# A minibinder against bile acid-CoA:amino acid N-acyltransferase

The binder covers an exposed β-strand of bile acid-CoA:amino acid N-acyltransferase, together with nearby loops bearing acidic, basic and hydrophobic side chains. All structures and binding changes described here are computed predictions rather than measurements.

Target sequence: MIQLTATPVSALVDEPVHIQVTGLTPFQMVTLQASLEDEIGRFYYSRAYYRANEAGEVDLEHAASLGGDYVGVHPMGLFWSLKPEKLLSRLMKRDVTRPFQVQLKVYDLDGLLDNKPASAPKASLTLERWYVAPDVTRIQVREGRLRGALFLPP

Starting binder: RRRRVILDVLDTADFYYYGDNVRVYPGYRLVYDLDDGTLRVYEFNVYFDDDDFSEDDLDNFQVIPLRPR

Predicted starting complex, target first:
């Protein structure tokens, strides 16, 4: 049985996640996709192509992406390379008290066309990624050309 | 749980376009761990619809993709 795992399933956006696929046939080619929908309905996607090892496994800590949105060994490449496919509306107001829901999916190599499924995913998983810890204090930064936020622990 | 000071910052003059109408601001997340004194730096991008963009939108943005420096 094909299994997709990610450890931990809930983490801050700057914390690592260990992603593995097991139960593939030896040397099977797959496409891994990450996606999320923000609060205003804007979709972000990333994808990468992998070949399973002799044991039928893809471990993103060791396996090199062969193409897609990144190439090489990048354990966090699917998250790092997320990008909007298109903009449909204005800038989303950010609710930092709610996590992002990231969908991870495994497809056959040609199971996606233009980020649209051509076949059902072989495995899927939902992750939570938190922008900040829920109990931080946010201080707005406006210093000349700089914009941002400072987040302080309680 | 680790105690962290986090700074997300971008330069309002430093942006580029992705495709026809997506404005992209690169920026940095600095994460200072108060427990061990380490500083980690991440790069991010913030995406806006250029047709609806105002510089006030830069006062409240999400950091979705983070890449270690």

The binder's first strand pairs with target residues R145 to F151. Binder R4, R29 and Y42 gather around target D14, while the binder's C-terminal loop lies across target W80, F100 and Y131. Each mutant is made from, and compared with, the running best, initially this starting design.

## The first strand and its flanking contacts

Should V9I+L66K be made, predicted recognition of the target deteriorates. In the first strand, I9 still rests against target L146. In the C-terminal loop, K66 trades packing against target V13 and D14 for a hydrogen bond to the target's L82 backbone. Binder R29 also loses its salt bridge, so disturbance around target D14 may be responsible.

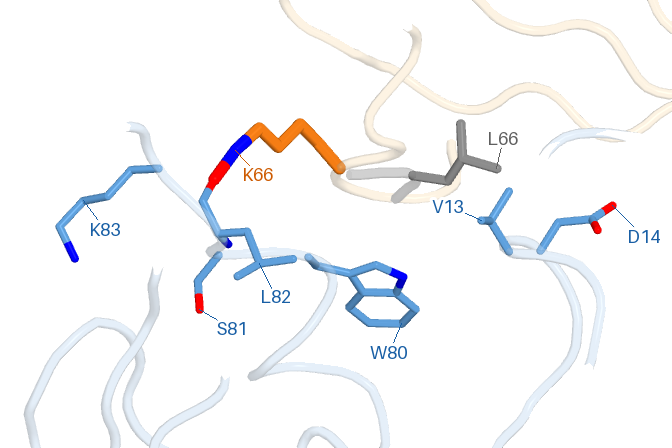
L66K beside target V13, D14 and L82, with the old side chain gray, the new one orange and target residues blue. Here and below, any dashes link polar atoms that lie close in one sampled model; some don't hold up in repeat predictions, and the text doesn't count them.

Consider F61P+V63P, which severely hurts predicted binding. These loop positions previously met target G148 and Y131, and the mutant cannot be placed reliably. Two prolines may restrict the backbone too much for it to follow the surface.

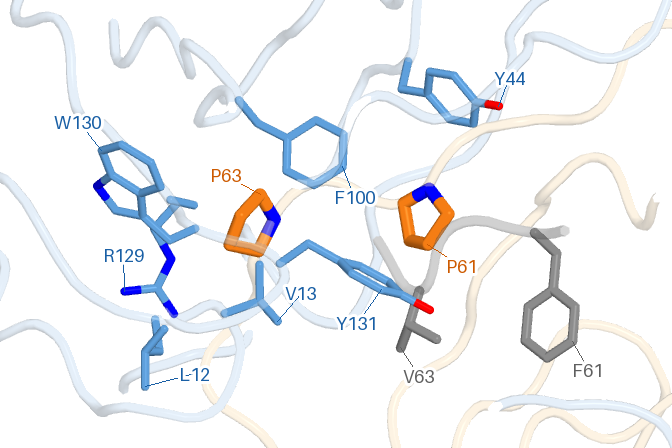
F61P+V63P laid onto the earlier pose, near target V13, F100 and Y131.

The R1E+Y42F mutant looks neutral in the prediction. Position 1 has no stable contact either way. On the fourth strand, F42 loses the hydrogen bond to the target's D14 backbone but keeps the packing, and binder R40 gains a salt bridge there. The hydroxyl appears dispensable.

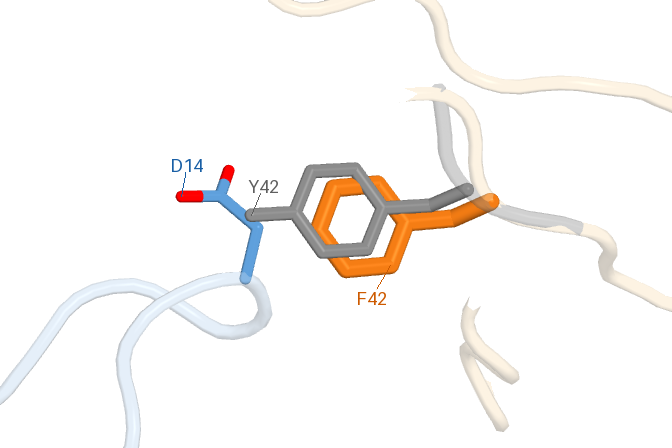
Y42F beside target D14.

With T12Q+R29N, recognition is expected to deteriorate sharply, and no dependable pose emerges. T12, just past the first strand, hydrogen-bonded to the target's R145 backbone. R29, on the third strand, bridged target D14 and the Y131 backbone, a role probably beyond short, neutral asparagine.

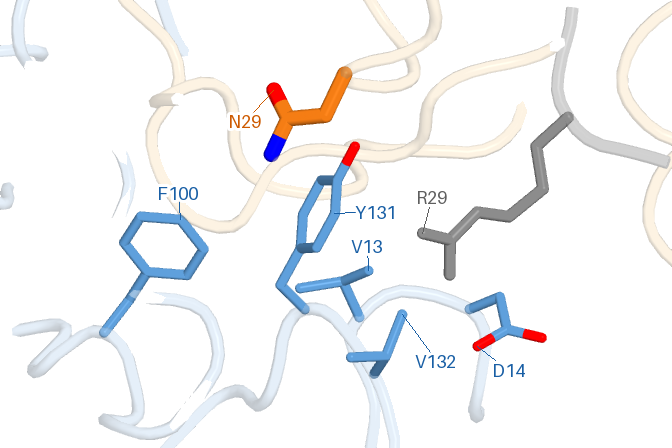
R29N laid onto the earlier pose, near target D14 and Y131.

Turning to V5I+V9K, modelled binding suffers greatly, and the binder's placement becomes uncertain. The two first-strand valines lay against target L152 and L146. Putting a charge beside leucine is a plausible cause, although the bulkier I5 may contribute.

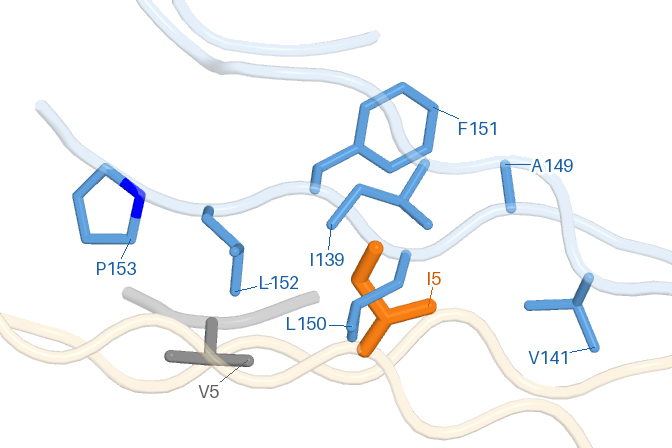
V5I laid onto the earlier pose, near target L150 and L152.

## The C-terminal loop and the sheet

The D8L+Q62P mutant looks like a step backward in the prediction. L8 retains strand pairing with target A149 and meets F151, but cannot hydrogen-bond to Y131. P62 gives up the loop's packing against target M92, R94 and F100. The binder shifts, and its R4 loses its salt bridges.

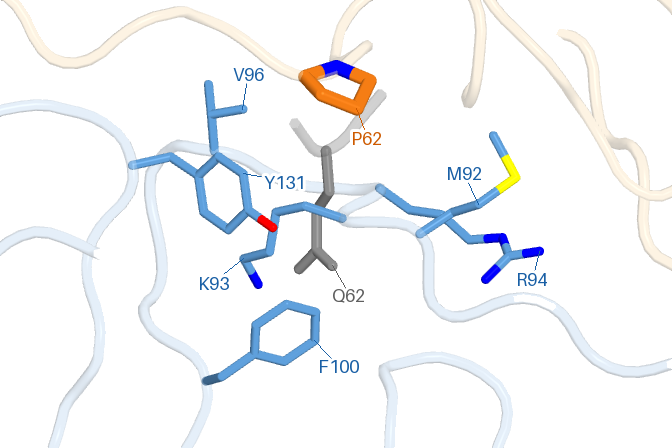
Q62P among target M92, K93, R94 and F100.

Should D59G+Q62D be made, predicted recognition continues essentially unaltered. In the helix, G59 forfeits salt bridges to target R142 and R147, while D62 approaches the like-charged target D38. New links from binder D56 and N60 to target R142 and R138, respectively, may compensate.

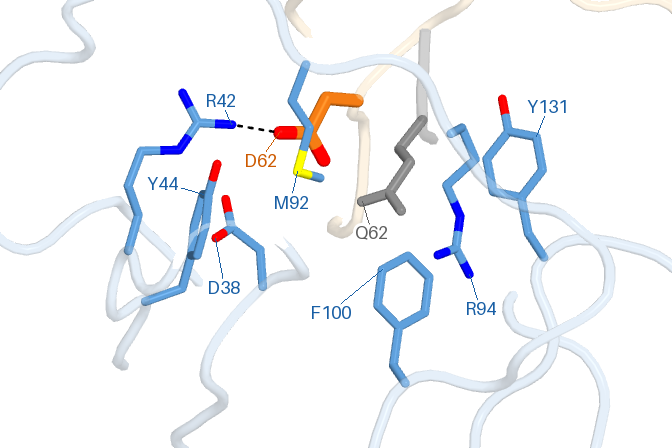
Q62D near target D38 and M92.

Next is R4F+V9M, which greatly weakens predicted binding. Phenylalanine cannot reproduce the arginine's salt bridges to target D14 and E15, and M9 leaves target L146, only grazing R147 and G148. Binder R29 and Y42 also lose polar contacts with target D14, suggesting that this cluster is interdependent.

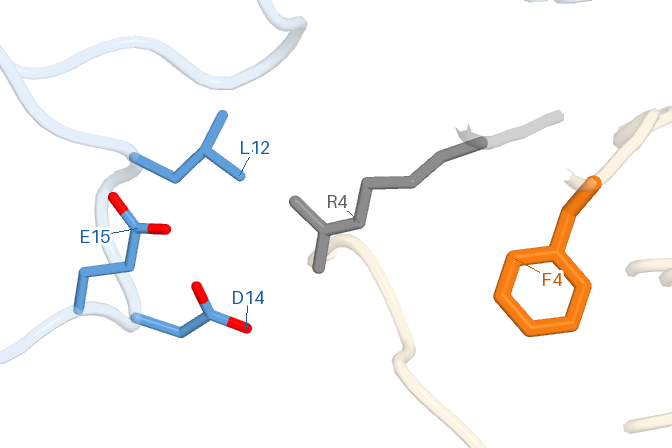
R4F with target L12, D14 and E15.

The I6M+L7W mutant looks like a large predicted setback, with no reliable bound arrangement. The original side chains lay against target F151 and L150. Tryptophan may be too bulky to let the strands pair.

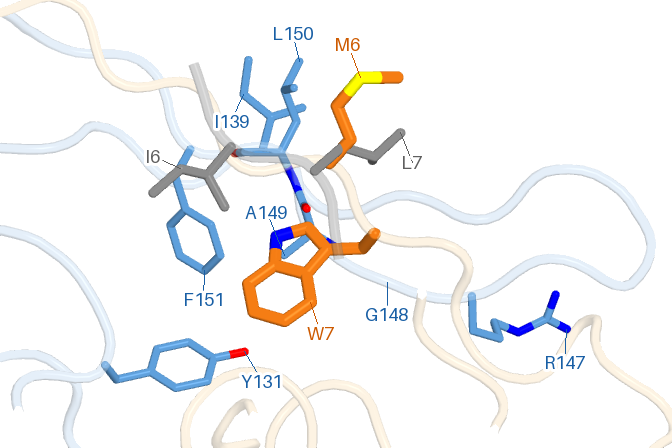
I6M+L7W laid onto the earlier pose, near target L150 and F151.

If R29A+D57N is introduced, computed recognition falls steeply and the pose becomes uncertain. Helix residue D57 had no persistent contact, so losing the arginine's links to target D14 and Y131 is the likelier cause.

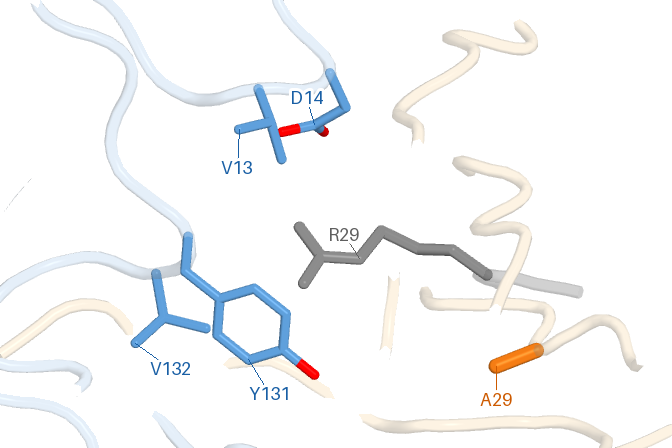
R29A laid onto the earlier pose, near target D14 and Y131.

Consider Y42I+D57S, which hurts predicted binding. Position 57 remains without a stable partner, while I42 loses hold of target D14 and the binder shifts. Since phenylalanine kept that packing, a branched aliphatic side chain seems a poor substitute for the ring.

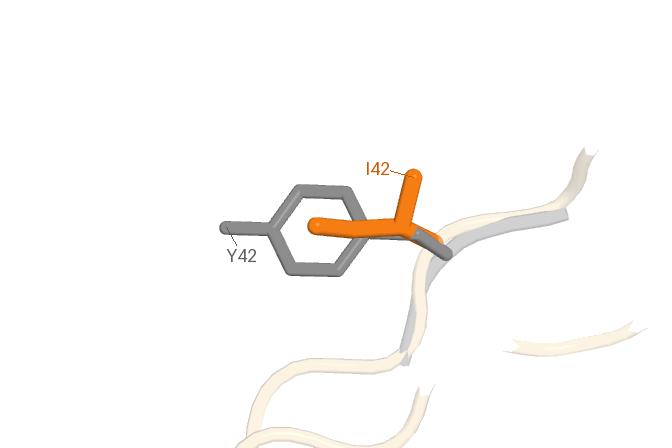
Y42I, with the old binder laid onto the new pose and no target residue near enough to draw.

The Q62V+P65A mutant looks like an improvement in the prediction and becomes the running best. V62 exchanges target M92, R94 and F100 for K93 and Y131, A65 stays against W80, and binder I64 gains target L82. Compact nonpolar residues may seat the loop better, though neither change can be credited alone.

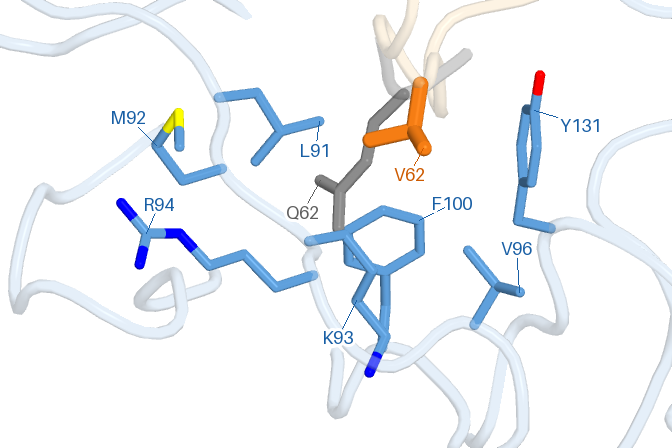
Q62V among target M92, K93 and Y131.

Should L7I+V63A be added, recognition is expected to stay about level, and the pair is not retained. I7 preserves packing against target L150, whereas A63 only brushes Y131 and binder V9 loses target L146. Some local loosening thus seems tolerable.

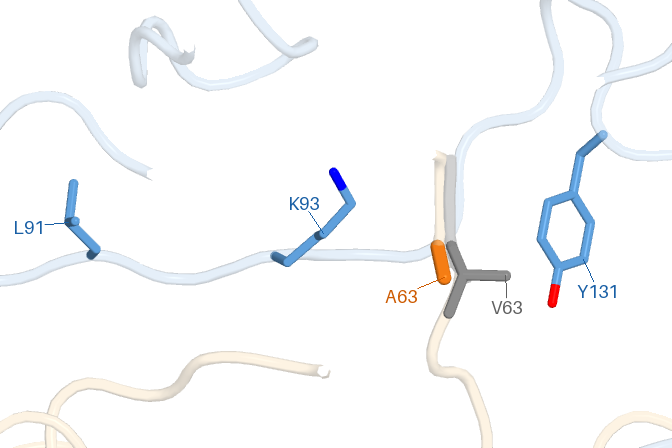
V63A near target L91, K93 and Y131.

## The paired strands and the acidic patch

Turning to D8L+Y47L, predicted binding drops markedly. L8 packs against target Y131 and F151 but sacrifices the hydrogen bond to Y131. On the fourth strand, L47 loses target P84 and scarcely reaches R90. Both mutants containing D8L fare poorly, hinting that packing does not replace the polar bond.

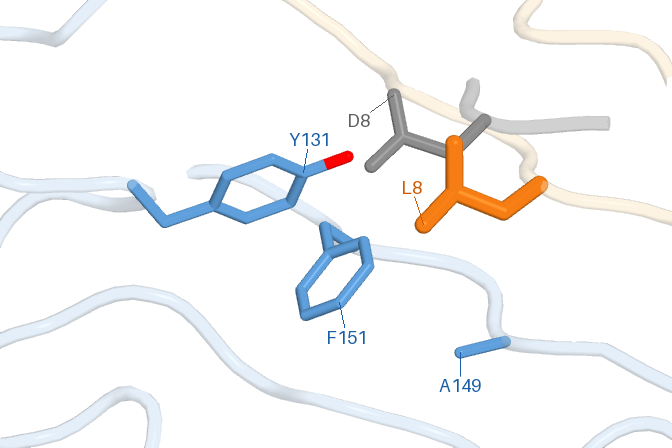
D8L beside target Y131, A149 and F151.

The I6V+T12S mutant looks like a predicted gain and becomes the running best, joining Q62V+P65A. Both smaller residues preserve their hydrogen bonds to the target backbone, at F151 and R145. S12 sheds the threonine's packing, while binder R4 and D59 gain packing against target L12 and Q140. These contacts do not clearly explain the benefit.

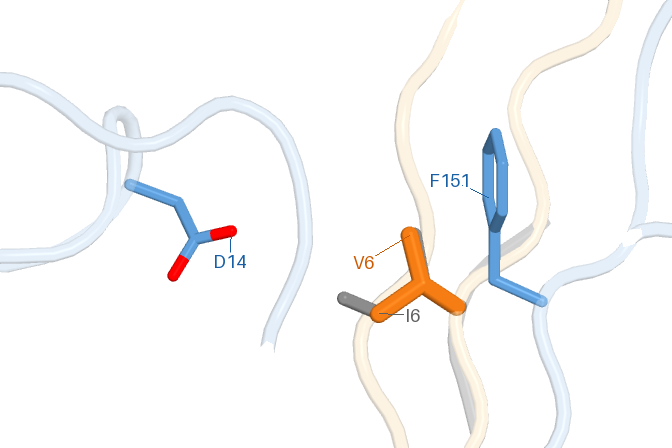
I6V near target D14 and F151.

With R4I+Y42H, modelled recognition deteriorates severely. I4 loses the salt bridge to target D14 and the packing against target L12, and H42 keeps no lasting contact. The binder shifts and its D8 releases target Y131, consistent with the acidic patch helping to orient the sheet.

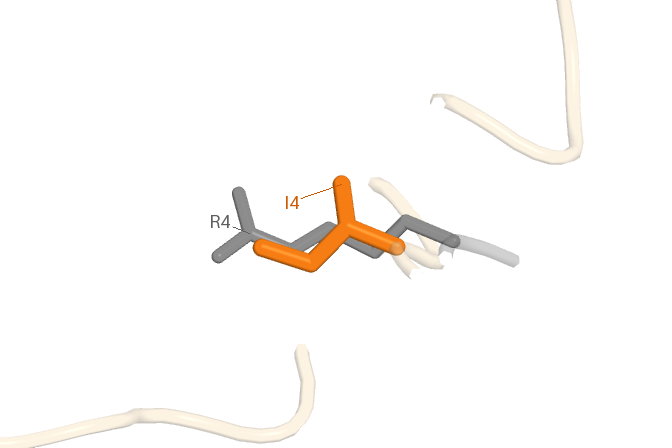
R4I, with the old binder laid onto the new pose and no target residue near enough to draw.

Consider R29L+V31I, which greatly harms predicted binding. On the third strand, L29 still touches target Y131 and I31 now packs against target D14, but the arginine's salt bridge and hydrogen bond disappear. Binder F48 and D57 also release target R90. Nonpolar contact apparently cannot stand in for charge pairing here.

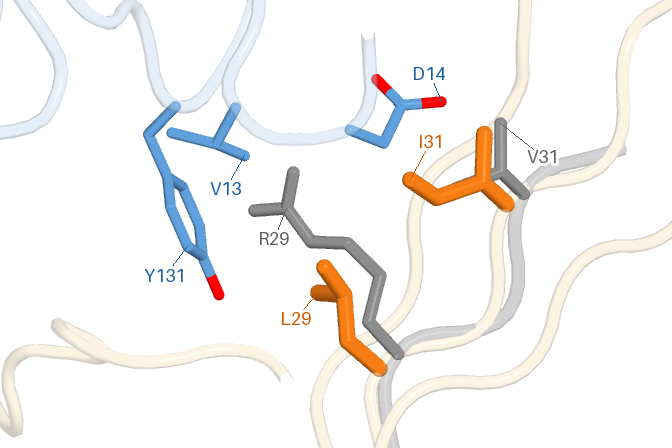
R29L+V31I beside target V13, D14 and Y131.

## The interface as a whole

The best design carries I6V+T12S+Q62V+P65A. It is predicted to bind far better than the start, with a confidently modelled interface.

Final binder: RRRRVVLDVLDSADFYYYGDNVRVYPGYRLVYDLDDGTLRVYEFNVYFDDDDFSEDDLDNFVVIALRPR

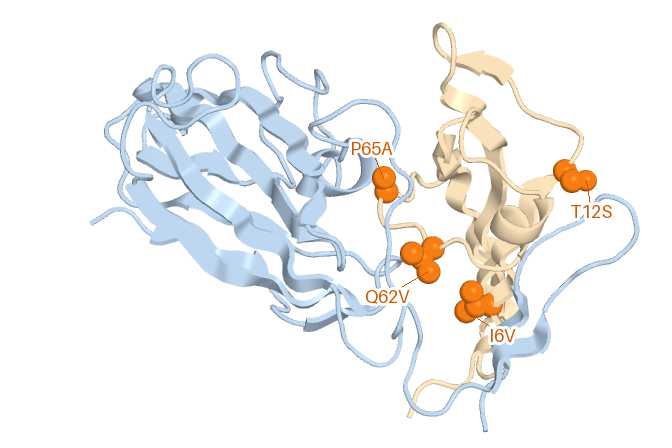
The final complex, with the target pale blue, the binder pale orange and the changed side chains as orange spheres.

The predictions favor a first strand that pairs with the target backbone and offers modest aliphatic side chains at binder positions 5, 6, 7 and 9. They favor aspartate at 8 to hydrogen-bond with target Y131, and a small hydroxyl residue at 12. Around target D14, they favor arginines at binder positions 4 and 29, and tyrosine or phenylalanine at 42. In the binder's C-terminal loop, compact nonpolar residues at 62 and 65 suit target Y131 and W80, with binder I64 packing between them in the sequence.

The predictions disfavor replacing either arginine, putting long, charged or bulky residues at the strand's aliphatic positions, and introducing prolines at 61 to 63. Because every mutant pairs two changes, these preferences for individual positions remain inferences.